Scientist: What is the starting design, and how does it sit on its target?

Colleague: It is a 91-residue minibinder against UPF0310 protein FH748_06585 from Balneolaceae. All structures and outcomes here are computed predictions, not measurements.

Target: MNYWIIVASKDHMQDAKAGGFCQACHGKRWPLAKMNTGDGILFYSSKEKFSSGKSYQKFTAIGFVEDRVVYQPKINSDFNPYRRDIDFLDCEEVKIHPLLKKLHFVDNVNKWGYKLMNGFLEIDKHDFELIKSKMLTVH

Starting binder: QSVLVTLAKGIDFEKVAKHMSPEKVELLREILGDNGGEKEHEFKDSDSLNAFFARLQDLSEFFVVKQKDDNTYELNLTEDFKAEIEADENQ

The binder's third helix and its third and fourth strands lie against target residues N110 to N118. Binder N50 hydrogen bonds to the backbone there, while F53 and V65 rest against target Y114. Binder D58 and D80 form salt bridges with target K47 and K28, respectively.

Scientist: What does S to A at position 46, in a binder loop, do?

Colleague: Predicted affinity is essentially unchanged. Alanine touches target N110 as serine does, suggesting the hydroxyl contributes little in this design. The mutation is not kept.

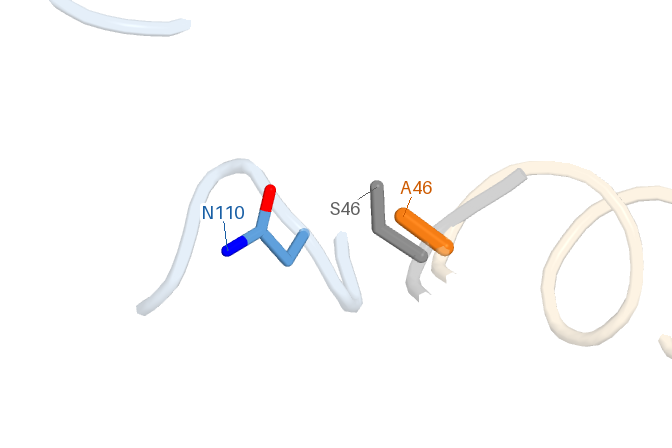
S to A at position 46 beside target N110, with the old side chain gray, the new one orange and target residues blue. Only one of the repeated predictions is pictured each time, with dashes for its possible hydrogen bonds; a bond that most other predictions lack is treated as absent in the text.

Scientist: How about L to W at position 56, in the third helix, with F to L at position 63, in the third strand?

Colleague: The variant performs about like the baseline in silico. Tryptophan takes over leucine's contact with target M117, and position 63 stays marginal. Gains and losses elsewhere may cancel, and neither mutation is retained.

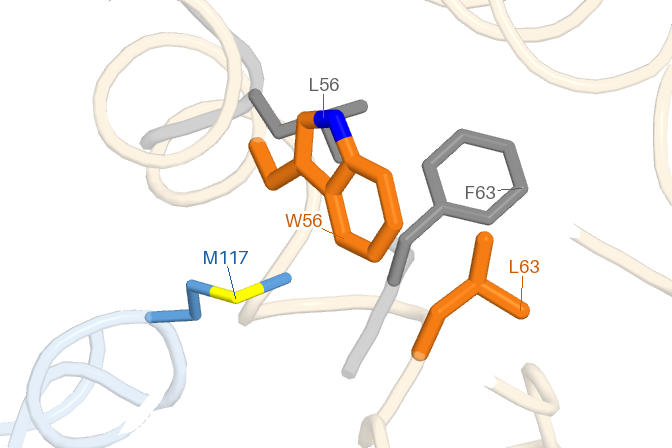
L to W at position 56 and F to L at position 63, with target M117.

Scientist: And V to M at position 64, on that strand?

Colleague: The modelled interface is about as good as before. Valine rests against target N118, whereas the longer methionine only grazes M117 and N118, so this contact seems to matter little. Valine stays.

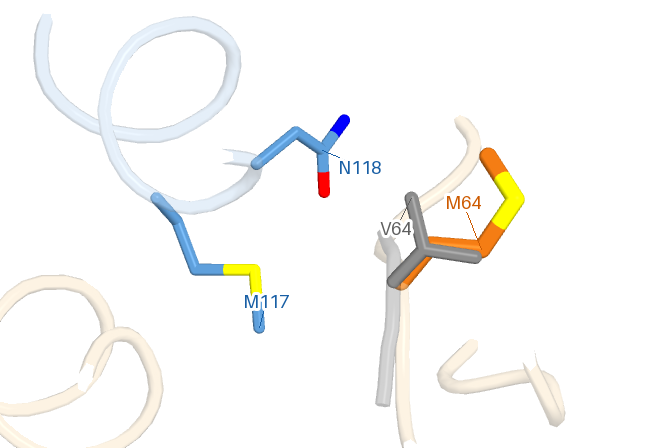
V to M at position 64, with target M117 and N118.

Scientist: What happens with N to W at position 50, in the third helix?

Colleague: Predicted affinity decreases. Asparagine's small amide hydrogen bonds to the backbone of target N110, W112 and G113. A bulky indole probably cannot reproduce that, though this variant has no reliable placement to inspect. It is dropped.

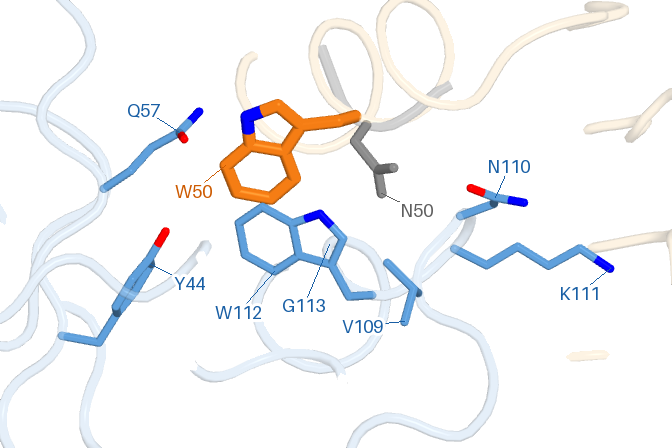
N to W at position 50, with target residues including N110, W112 and G113.

Scientist: What about Y to F at position 73, in the fourth strand?

Colleague: That is computed to be favorable, and it becomes the baseline. Both rings lie against target K111 and Y114, so the contacts don't explain the gain. Perhaps tyrosine's hydroxyl is partly buried without a good partner.

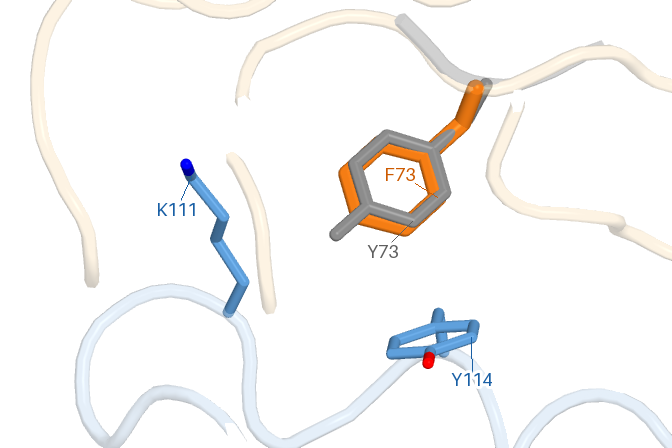
Y to F at position 73, with target K111 and Y114.

Scientist: How does E to G at position 61, in the third helix, fare?

Colleague: It underperforms in silico, so glutamate remains. Glutamate leans on target H26, while glycine only brushes C25, H26 and K28. Losing the side chain probably costs packing, and glycine may also loosen the helix.

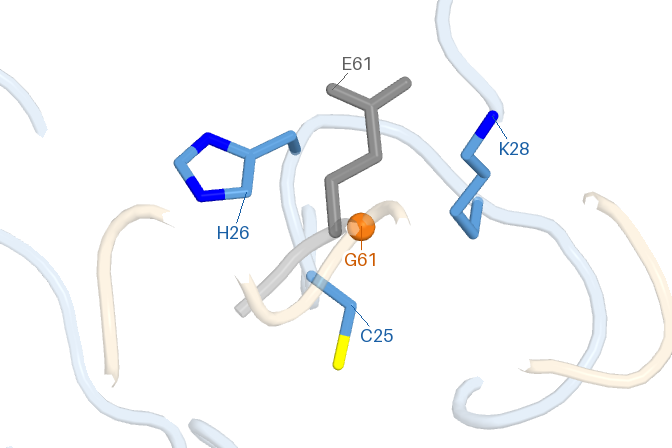
E to G at position 61, with target C25, H26 and K28.

Scientist: And N to M at position 50?

Colleague: Predicted affinity decreases sharply, and the variant is discarded. Its position on the target is too uncertain to interpret, but methionine has no amide to supply asparagine's hydrogen bonds to the target backbone, a likely cause.

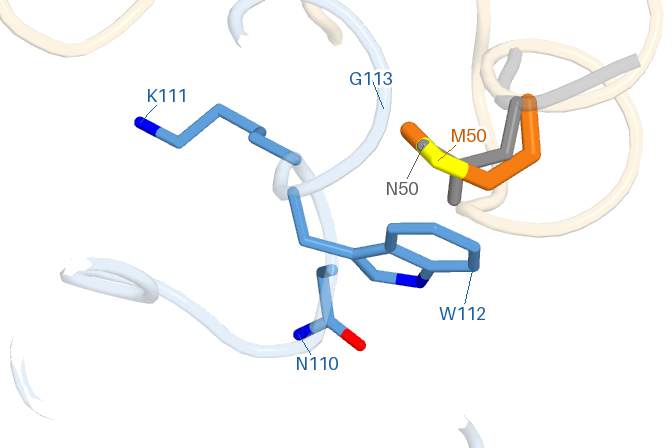
N to M at position 50, with target N110 through G113.

Scientist: What comes of V to T at position 3, in the first strand, with Q to E at position 57, in the third helix?

Colleague: The modelled interface improves greatly, and both enter the baseline. Valine hardly reaches target K111, whereas threonine packs against it and adds a hydrogen bond. At 57, glutamate keeps glutamine's contact with target M117, gives up V7 and hydrogen bonds to the target's S46. Either new polar contact could account for the gain, as the mutations arrive together.

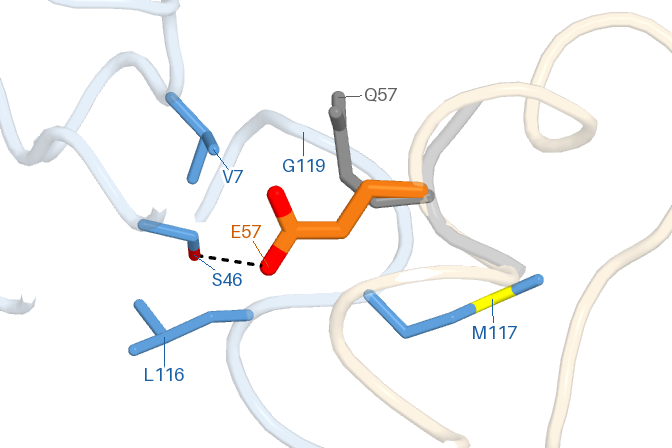
Q to E at position 57, with target V7, S46, L116, M117 and G119.

Scientist: What about T to D at position 3, with Q to Y at position 67, in the third strand?

Colleague: The pair is expected to hurt badly and is rejected. Despite its complementary charge, aspartate only skims target K111, losing threonine's hydrogen bond. Tyrosine still touches target Y114 but lacks glutamine's hydrogen bond to it. Either loss could matter, as could reduced packing by binder V64, V65 and F73.

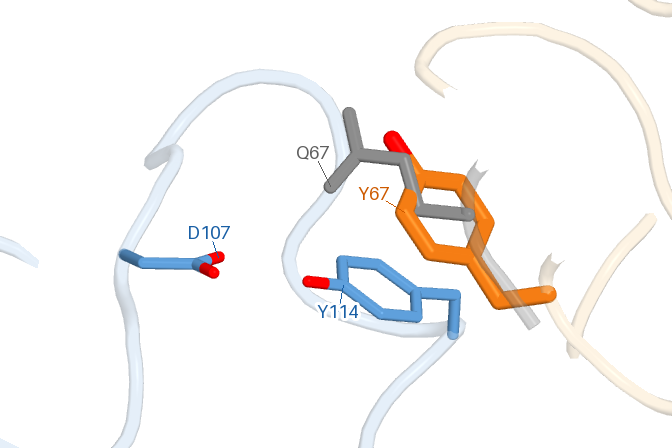
Q to Y at position 67, with target D107 and Y114.

Scientist: And S to D at position 46, together with F to Y at position 73?

Colleague: This is computed to be strongly unfavorable, so the baseline holds. By now binder S46 hydrogen bonds to the backbone of target N110, and aspartate keeps only the packing. Tyrosine touches target K111 and Y114 as phenylalanine does, but brings back the hydroxyl.

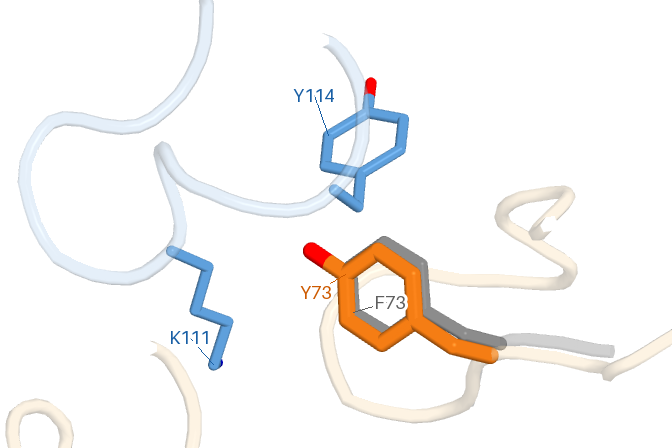
F to Y at position 73, with target K111 and Y114.

Scientist: What does S to D at position 46 do alone?

Colleague: Predicted affinity decreases, though less than for the pair, implying that tyrosine adds its own penalty. The hydrogen bond to target N110 goes, as does binder N50's packing against target K111. Since alanine is tolerated in the starting design, aspartate's charge or size may be the trouble. Serine stays.

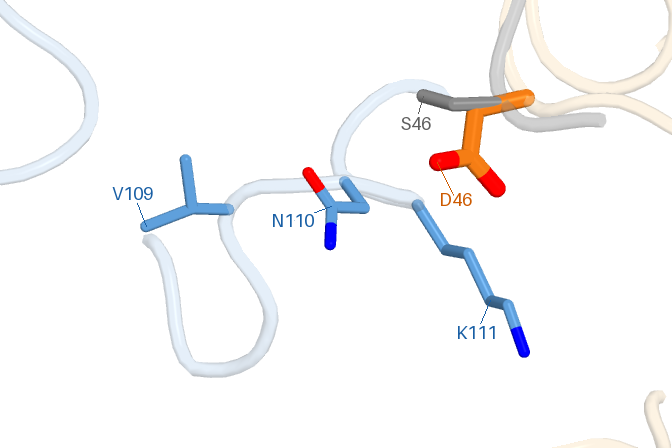
S to D at position 46, with target V109, N110 and K111.

Scientist: How about E to D at position 57, with Q to E at position 67?

Colleague: The modelled interface deteriorates severely, and neither is kept. The shorter aspartate loses the hydrogen bond to target S46 and only grazes M117. Glutamate at 67 preserves the bond to target Y114 but sits near the like charge of D107. Binder T3 also lets go of target K111. Lost reach and repulsion are both plausible causes.

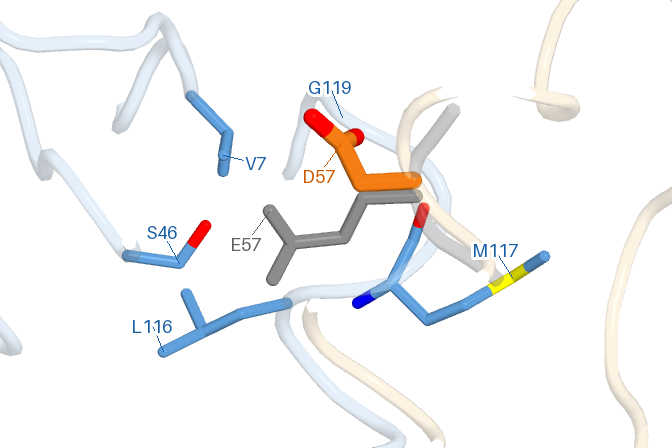
E to D at position 57, with target V7, S46, L116, M117 and G119.

Scientist: What about L to M at position 56?

Colleague: It outperforms the baseline in silico and replaces it. Methionine contacts target M117 as leucine does, and binder F53 and L75 now join in. A flexible, unbranched chain may let this hydrophobic cluster close more snugly.

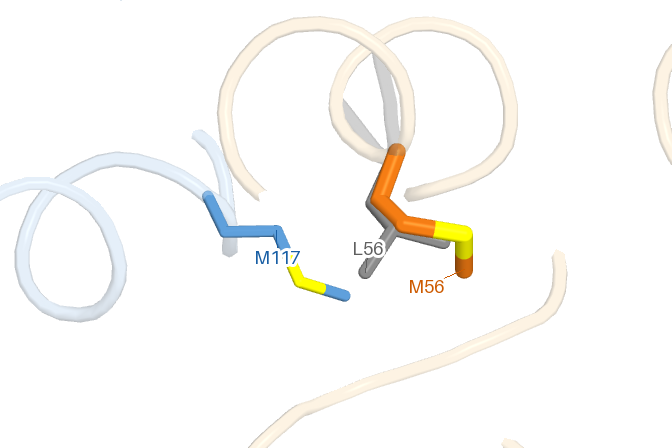
L to M at position 56, with target M117.

Scientist: And L to I at position 49, in the same helix?

Colleague: That is expected to hurt, so leucine remains. It packs against target K111, while isoleucine makes only glancing contact with N110 and K111, and binder L75 loses target M117. Branching nearer the backbone seems to fit less well.

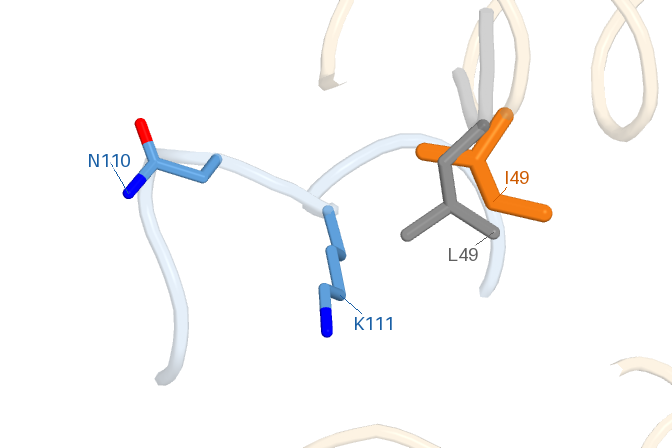
L to I at position 49, with target N110 and K111.

Scientist: What does N to E at position 50 give?

Colleague: The variant underperforms in silico and is set aside. Glutamate retains hydrogen bonds to the backbone of target W112 and G113, but loses the bond to N110 and the packing on K111. Asparagine both donates and accepts hydrogen bonds, whereas a carboxylate only accepts, which may explain the difference.

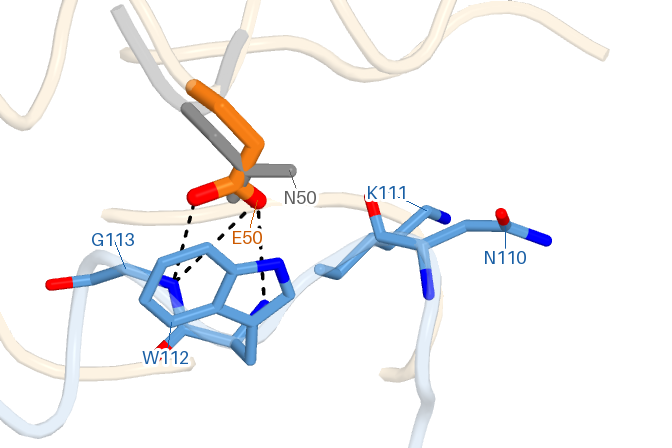
N to E at position 50, with target N110 through G113.

Scientist: How about L to N at position 49, with E to L at position 57?

Colleague: Predicted affinity decreases steeply, and the baseline stands. No dependable binding arrangement emerges, so the blame cannot be divided. The pair puts a polar group where leucine packs on target K111, and a hydrocarbon where glutamate hydrogen bonds to target S46.

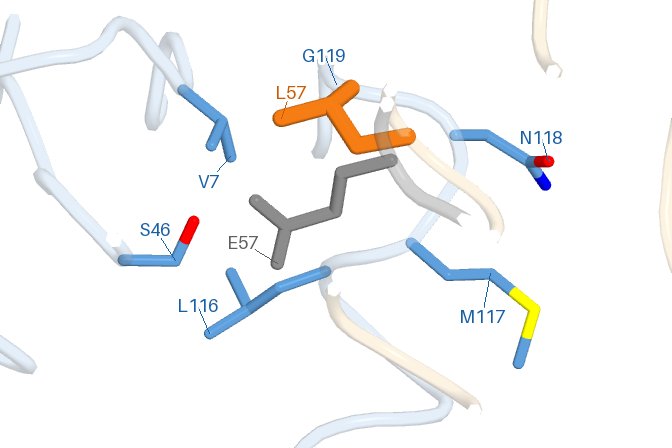
E to L at position 57, with target residues including S46 and M117.

Scientist: And A to E at position 54, also in the third helix?

Colleague: It is computed to be roughly neutral and is not adopted. Alanine scarcely meets target S46, while glutamate packs against it and hydrogen bonds to target S55 and Q57. Meanwhile binder S46 loses its bond to target N110, perhaps offsetting those additions.

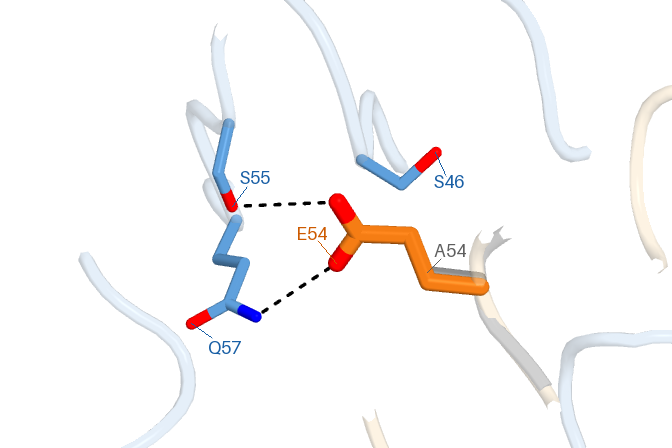
A to E at position 54, with target S46, S55 and Q57.

Scientist: Which design comes out best overall?

Colleague: The one carrying T3, M56, E57 and F73. It far outperforms the start in silico, with a confidently predicted interface.

Final binder: QSTLVTLAKGIDFEKVAKHMSPEKVELLREILGDNGGEKEHEFKDSDSLNAFFARMEDLSEFFVVKQKDDNTFELNLTEDFKAEIEADENQ

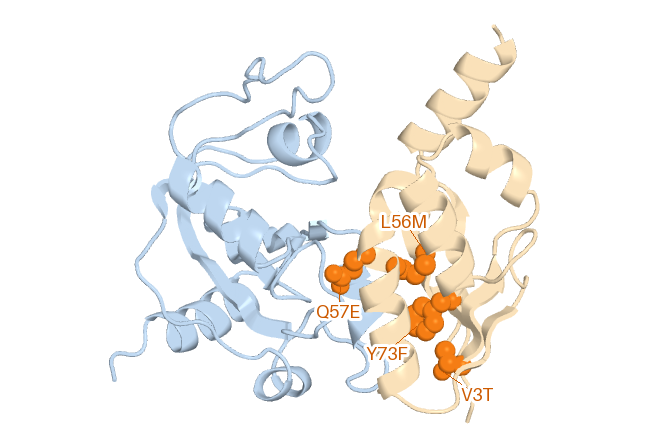
The final complex, with the target pale blue, the binder pale orange and side chains that differ from the start as orange spheres.

Scientist: So what does this target want from a binder?

Colleague: The predictions favor hydrophobic packing around target K111, Y114 and M117, framed by well-placed hydrogen bonds. On the binder, that means leucine at 49, methionine at 56 and phenylalanine rather than tyrosine at 73, alongside the untested F53 and V65. Asparagine at 50, bonding to the target backbone, beats every replacement tried. Threonine at 3 and glutamate at 57 are favored as a pair, reaching target K111 and S46. Glutamine at 67 appears to suit target Y114, though it is only changed alongside other mutations.

The predictions argue against aspartate at binder position 46, isoleucine at 49, glycine at 61 and, less certainly, a shorter side chain at 57 or a negative charge near target D107. Extra contacts alone, as at position 54, do not ensure higher predicted affinity.